# Reading an Antibody Interface on Contactin-1

A phenylalanine stands out on one strand of our target, a fibronectin type-III domain of human Contactin-1. The starting antibody Fv meets its ring with a leucine, a tryptophan and an arginine.

Target: APTEVGVKVLSSSEISVHWEHVLEKIVESYQIRYWAAHDKEEAANRVQVTSQEYSARLENLLPDTQYFIEVGACNSAGCGPPSDMIEAFTKKAPPS

Starting design: VH: QVQLVQSGAEVKKPGASVKVSCKASGYTFTSYLINWMRQAPGQGLEWMGWIDPDSGDTTYADKFQGRVTFTLDTSISTAYMELSRLRSDDTAVYYCARRDNRYSGLDYWGQGTLVTVSS VL: DVVMTQSPLSLPVTLGQPASISCRSSQSLQVEKSSNSLHWYLQKPGQSPQLLIYLASKRASGVPDRFSGSGSGTDFTLKISRVEAEDVGVYYCMQTLGATSTFGQGTKLEIK

Predicted structure:
């Protein structure tokens, strides 16, 4: 499982997630699963990046919202165990 | 080692304001939320809200909305809590704590700051 | 807001005997199949609170294995298999699901 998973909240709608690589040659990609606290994990969104990436950008997020994020290392046979879950809160949006 | 050191005890009159500091060390200050709690004498813990040192965003418990303000000085890794229009029932020990974003628990706490409001 | 209810509020225990503290939430705290945003703290006399259990069941660093947490959804339990003198204090549960957080009322554990 990926370790040292961290987040940087970029805006009211974007979060950057970063991790340390899993140093196994069978890793072909990373999958980031994320969901809002008011949703169920079953409705998680997913972003896939190649094994060369150390980060991913989560976009189109709700403002002022708690998100849970997990990172998994994957290949053609599937994904291994996910990282420990991490939380992040998106920034507040300006009043409309 | 992670450490949160709070400012000293305060005695205030009703109607005044108090500002408590919480200086963090031993970790990247902007990476973790700072939560504020209070505990009246002989009573339980009460959550007041949090501030995000990276963005400056705040969330306040409804009970304190309008009277409490959280601020930061990131150059010295310090968070502040200011409570205005003090009443005698604001007498309490005020705590800051770091919120671990891996599990959202409060893993390190300050030593507490006693604020006494008396006429 | 999510209401957290602890029972009992006062818990006298004989040294060496087990203790059990209940915490109920007004809403489910489940974030995924095996994770709940529920934490337990101990405040020893004259000290700041310290984290004991996070995510309902995981022991914080340095916490003895006589402490265990269980439960899911709305019902949670903290157990001490054999109470020691150093376990005296007030135990709090805390929820952190959503924008706000809530503590239970606290359970004062005393040696009788």
């Amino acid at each position: 499982a990926p370790t040292e998973v961290g987040v940087k909240v970029l805006s009211s709608s974007e979060i950057s997630v970063h991790w340390e690589h899993v140093l196994e040659k069978i890793v072909e990609s990373y999958q980031i699963r994320y969901w809002a606290a008011h949703d169920k994990e079953e409705a998680a969104n997913r972003v896939q990046v190649t094994s060369q990436e150390y980060s991913a950008r989560l976009e189109n997020l709700l403002p002022d919202t708690q998100y849970f994020i997990e990172v998994g290392a994957c290949n053609s046979a599937g994904c291994g165990p996910p990282s420990d879950m991490i939380e992040a809160f998106t920034k507040k949006a300006p009043p409309s | 080692q992670v450490q949160l050191v709070q400012s000293g005890a305060e005695v205030k009159k009703p109607g005044a304001s108090v500002k408590v500091s919480c200086k963090a060390s031993g970790y990247t200050f902007t990476s973790y939320l700072i939560n504020w709690m209070r505990q009246a004498p002989g009573q339980g813990l009460e959550w007041m809200g949090w501030i995000d040192p990276d963005s400056g965003d705040t969330t306040y418990a409804d009970k304190f909305q309008g009277r409490v303000t959280f601020t930061l000085d990131t150059s010295i890794s310090t968070a502040y809590m200011e409570l205005s229009r003090l009443r005698s029932d604001d007498t309490a020990v005020y705590y800051c704590a770091r919120r671990d974003n891996r599990y959202s628990g409060l893993d390190y706490w300050g030593q507490g700051t006693l604020v006494t409001v008396s006429s | 807001d999510v209401v957290m209810t602890q029972s009992p509020l006062s818990l006298p225990v004989t040294l060496g005997q087990p203790a059990s503290i209940s915490c109920r939430s007004s809403q489910s705290l489940q974030v995924e199949k095996s994770s709940n945003s529920l934490h337990w703290y101990l405040q020893k006399p004259g000290q700041s609170p310290q984290l004991l259990i996070y995510l309902a069941s995981k022991r914080a660093s340095g916490v003895p294995d006589r402490f265990s947490g269980s439960g899911s959804g709305t019902d949670f339990t903290l157990k001490i298999s054999r109470v020691e003198a150093e376990d005296v204090g007030v135990y709090y549960c805390m929820q952190t699901l959503g924008a706000t957080s809530t503590f239970g009322q606290g359970t004062k554990l005393e040696i009788k």

That ring is target F89, and the site also includes hydrophobic F68, M85 and I86 and charged K8, E41 and E87. Numbering is sequential along each chain, not by an antibody scheme. Each design is compared with the best so far, the incumbent. All structures and outcomes here are computed predictions, untested by experiment.

## Heavy-chain S104->F

Q: Heavy-chain S104, in CDR-H3, only grazes target E87. Does the antibody bind better with S104->F?

A: Yes, it is predicted to, and this design becomes the incumbent. The ring lies against target F68, M85, I86 and E87, and heavy-chain R102 gains a hydrogen bond to the backbone of target V5. Phenylalanine probably covers a hydrophobic patch beyond serine's reach.

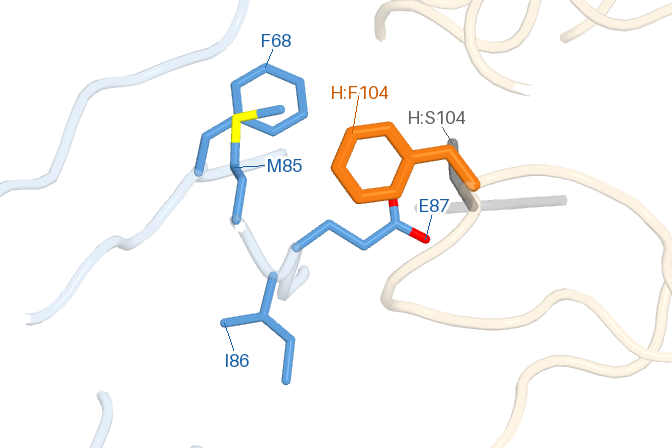
Heavy-chain S104->F, with the old side chain gray, the new one orange, and target F68, M85, I86 and E87 blue. Throughout, dashed lines are the polar contacts of just the one model drawn; some don't hold up in repeat predictions, and the text doesn't count them.

## Heavy-chain F104->H

Q: Heavy-chain F104 now covers that patch. Is F104->H an improvement or a regression?

A: A large predicted regression, so F104 stays. No reliable bound structure emerges. Histidine's smaller, more polar ring may suit this greasy surface poorly.

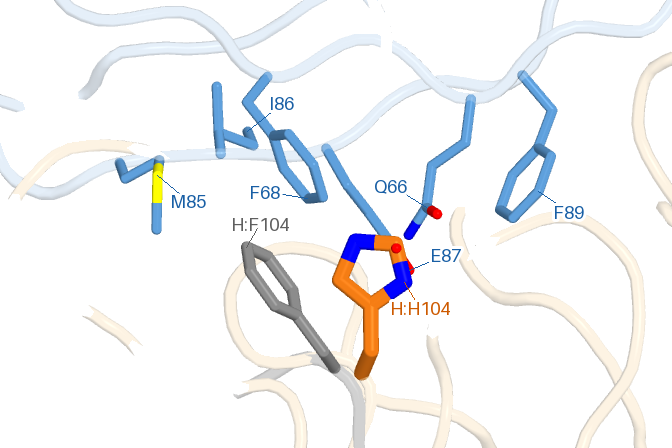
Heavy-chain F104->H, laid onto the incumbent's pose near target F68, M85, I86 and E87.

## Heavy-chain F104->L

Q: Would you expect F104->L, replacing the same ring with an aliphatic group, to push affinity up or down?

A: Far down, in the prediction. The antibody cannot be placed with confidence. Hydrophobicity alone seems insufficient, and the ring's flatness or reach may matter.

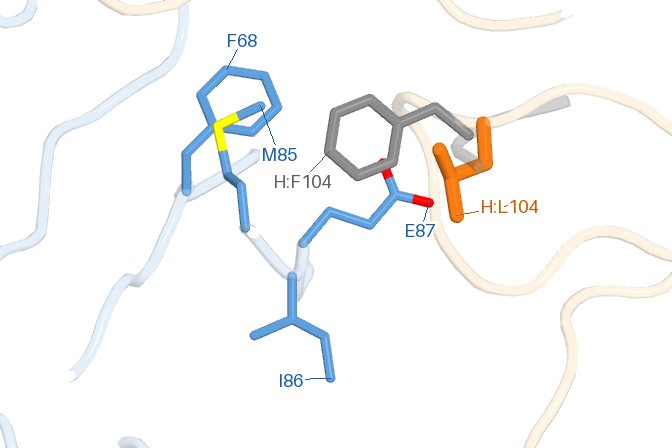
Heavy-chain F104->L, overlaid on the incumbent's pose beside target F68, M85, I86 and E87.

## Light-chain E32->L

Q: Light-chain E32, in CDR-L1, touches target E41 and M85, with its charge near the like charges of target E41 and E70. Does E32->L improve binding?

A: No, predicted binding is worse, and E32 stays. Leucine contacts target W35, E41 and M85, but the backbone of light-chain V31 loses its hydrogen bond to W35. The branched bulk may shift the loop, outweighing any relief from repulsion.

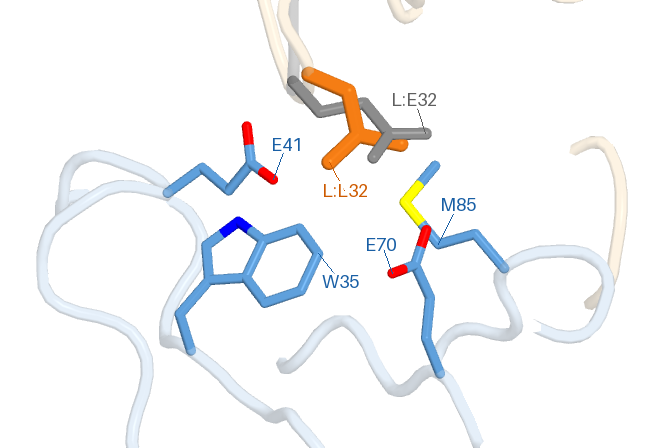
Light-chain E32->L beside target W35, E41, E70 and M85.

## Light-chain L97->V

Q: Light-chain L97, in CDR-L3, rests against target F68. Is L97->V a step forward or back?

A: A long step back in computed binding. There is no dependable pose to inspect, but the shorter valine may fail to reach F68.

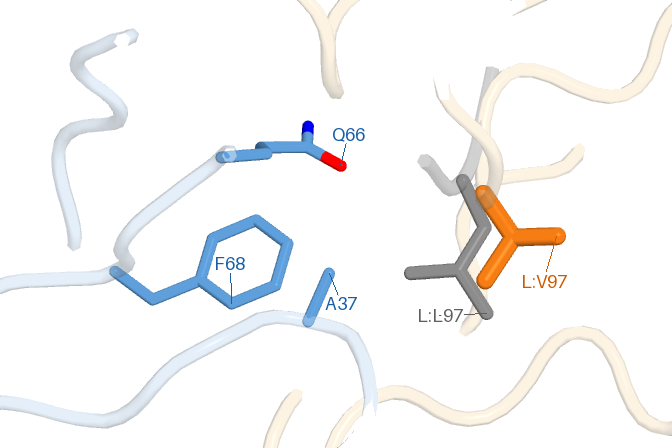
Light-chain L97->V, set on the incumbent's pose near target A37, Q66 and F68.

## Heavy-chain R99->E

Q: Heavy-chain R99, in CDR-H3, forms a salt bridge with target E87 and leans on target F89. Which way does R99->E move affinity?

A: Predicted affinity falls steeply. No convincing complex forms, plausibly because an attractive pair becomes two facing negative charges.

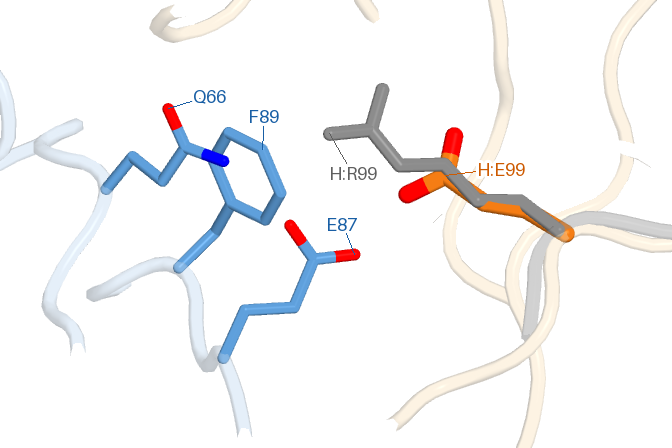
Heavy-chain R99->E, superimposed on the incumbent's pose with target Q66, E87 and F89.

## Heavy-chain D100->K

Q: Next along CDR-H3, heavy-chain D100 hardly meets target E87. Does the antibody bind better with D100->K?

A: No, it is predicted to bind far worse. Its placement is uncertain, and the contacts do not explain the loss. Perhaps the aspartate supports the loop's shape.

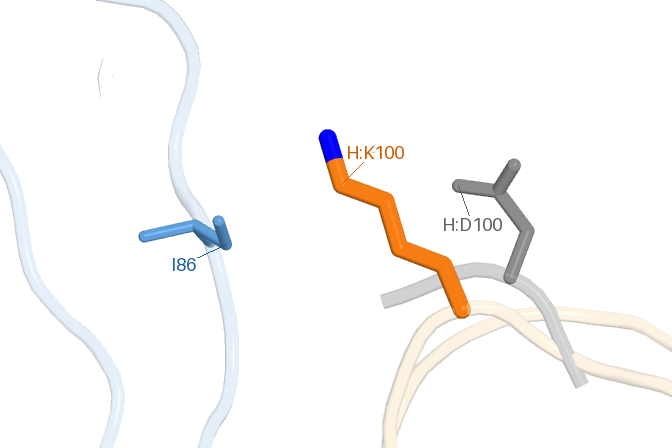
Heavy-chain D100->K, laid onto the incumbent's pose near target I86.

## Heavy-chain R99->V

Q: Return to heavy-chain R99, against target E87 and F89. Is the uncharged replacement R99->V an improvement or a regression?

A: A severe predicted regression, again without a trustworthy pose. Since both valine and glutamate fail, the likely common cost is losing arginine's positive charge and reach.

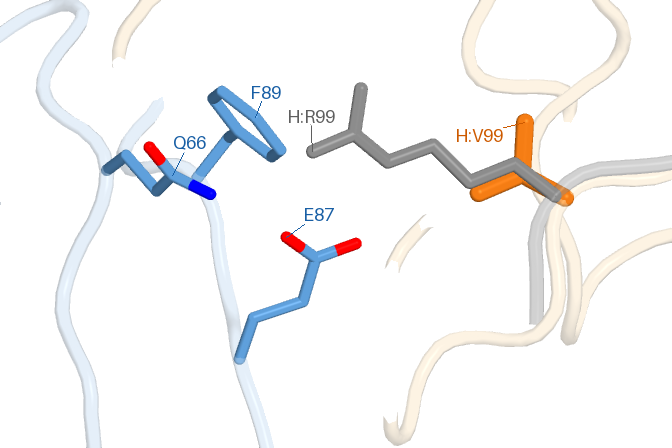
Heavy-chain R99->V, overlaid on the incumbent's pose with target Q66, E87 and F89.

## Heavy-chain D54->R

Q: Heavy-chain D54, in CDR-H2, makes a salt bridge with target K8. In your view, does D54->R push affinity up or down?

A: Down, as modelled. Arginine only skims target V7 and K8. Heavy-chain F104 also loses contact with target I86, and light-chain T96 loses its backbone hydrogen bond to target Q66. Breaking the charge pair may unsettle the wider interface.

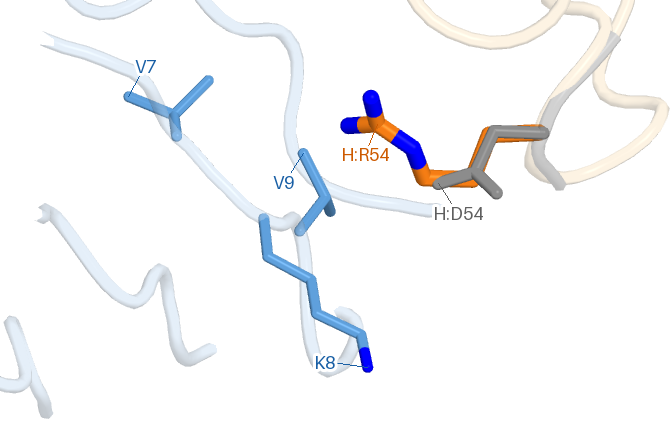
Heavy-chain D54->R beside target V7, K8 and V9.

## Heavy-chain W50->L

Q: Heavy-chain W50, in CDR-H2, presses against target F89. Is binding better with W50->L?

A: No, the prediction is much worse. No bound arrangement is well supported, and leucine probably cannot replace the broad face that tryptophan offers F89.

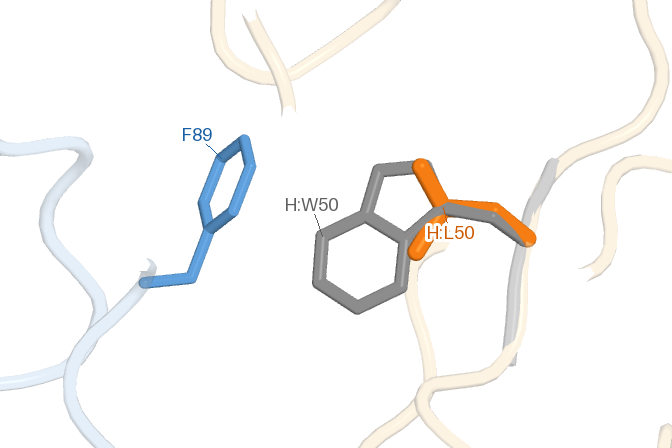
Heavy-chain W50->L, set on the incumbent's pose beside target F89.

## Heavy-chain F104->R

Q: Heavy-chain F104 touches acidic target E87 as well as F68, M85 and I86. Is F104->R a gain or a loss?

A: A large loss in predicted binding. The pose is unresolved, but any attraction to E87 probably cannot repay burying a charge on a mostly nonpolar patch.

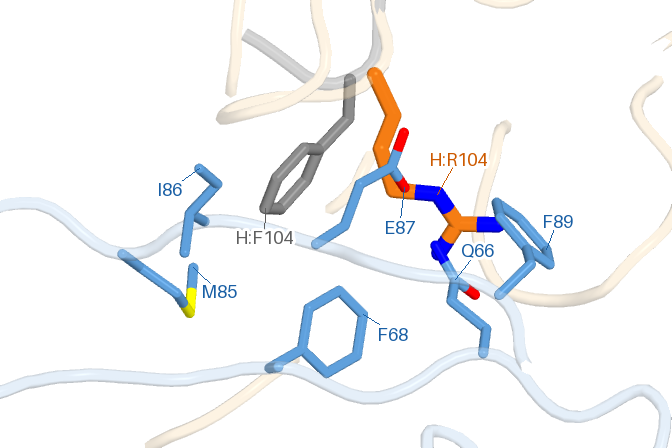
Heavy-chain F104->R, superimposed on the incumbent's pose near target F68, M85, I86 and E87.

## Light-chain A99->T

Q: Light-chain A99, in CDR-L3, just brushes target F89. Do you think A99->T sends affinity up or down?

A: Up, by prediction, and the replacement joins heavy-chain F104 in the incumbent. Threonine settles against F89, while heavy-chain T59 gains a hydrogen bond to target K92. The modest extra volume probably fills a gap beside the ring.

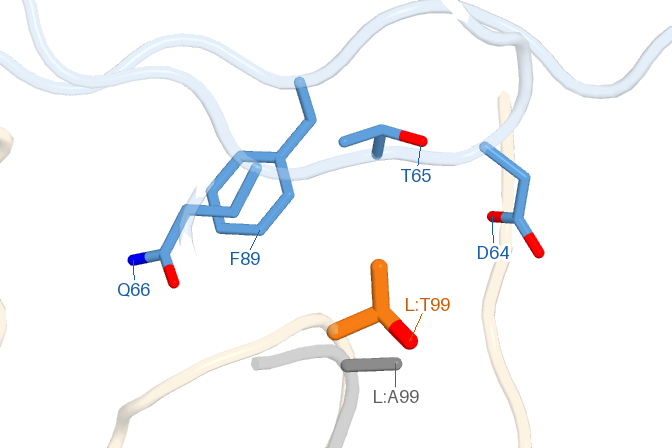
Light-chain A99->T among target D64, T65, Q66 and F89.

## Light-chain E32->S

Q: Light-chain E32 still touches target E41 and M85, close to the negative charges of E41 and E70. Does the antibody bind better with E32->S?

A: Yes, predicted binding improves, and S32 is carried forward. Serine keeps contact with E41, though not M85. It probably removes the repulsion without the crowding that leucine may cause.

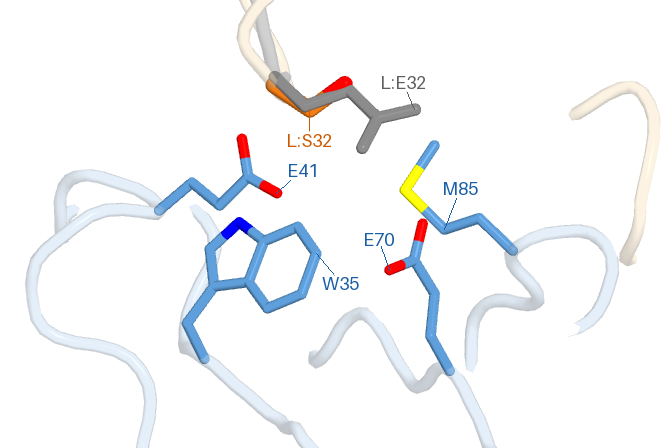
Light-chain E32->S beside target W35, E41, E70 and M85.

## Light-chain V31->D

Q: Light-chain V31, in CDR-L1, nestles against target F68 and M85, and its backbone hydrogen-bonds to target W35. Is V31->D an improvement or a regression?

A: A major computed regression. Aspartate retains only the F68 contact, and light-chain K33 loses its backbone hydrogen bond to target E41. A charge on this hydrophobic surface likely displaces the loop.

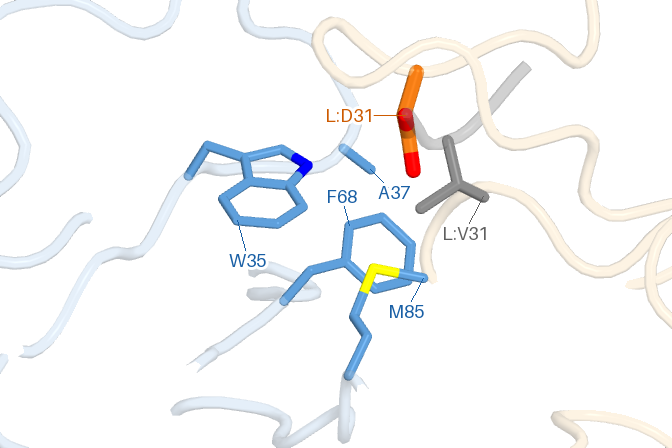
Light-chain V31->D with target W35, A37, F68 and M85.

## Light-chain L97->P

Q: In the incumbent, light-chain L97 contacts target A37 and F68. Would you say L97->P raises or lowers affinity?

A: It lowers predicted affinity sharply. Proline leaves both partners and scarcely reaches target Q66. Heavy-chain D57 gains packing against target K92, but the hydrogen bonds from heavy-chain T59 to K92 and from the light-chain T96 backbone to Q66 disappear. Like valine, proline probably lacks reach, and it may also distort the loop.

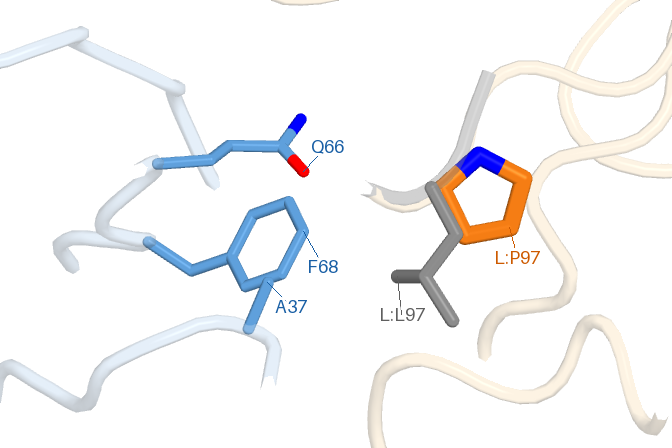
Light-chain L97->P near target A37, Q66 and F68.

## Heavy-chain S104->F / light-chain E32->S / light-chain A99->T

The best design of the series combines these replacements. It has a confidently modelled interface and is predicted to bind far better than the start.

Final design: VH: QVQLVQSGAEVKKPGASVKVSCKASGYTFTSYLINWMRQAPGQGLEWMGWIDPDSGDTTYADKFQGRVTFTLDTSISTAYMELSRLRSDDTAVYYCARRDNRYFGLDYWGQGTLVTVSS VL: DVVMTQSPLSLPVTLGQPASISCRSSQSLQVSKSSNSLHWYLQKPGQSPQLLIYLASKRASGVPDRFSGSGSGTDFTLKISRVEAEDVGVYYCMQTLGTTSTFGQGTKLEIK

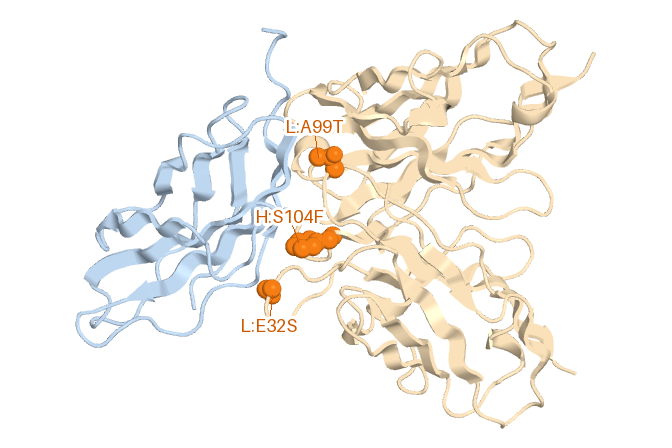
The whole final complex, target pale blue and binder pale orange, with the side chains that differ from the start as orange spheres.

## What this target wants

The predictions favor close packing around both target phenylalanines. The patch of F68, M85 and I86 suits a nonpolar aromatic ring at heavy-chain 104, supported by light-chain V31 and L97. Target F89 suits heavy-chain L33 and the broad W50, with a compact threonine at light-chain 99.

They also favor matched charges, heavy-chain R99 against target E87 and heavy-chain D54 against target K8, and a small neutral residue at light-chain 32 near target E41 and E70. Hydrogen bonds from the antibody's backbone to target W35, E41, Q66, E87 and K92 complete the modelled interface.

They disfavor polar or charged groups on the hydrophobic patch, shortened packing residues, broken salt bridges, leucine at light-chain 32, and lysine in place of heavy-chain D100, however little that residue touches the target.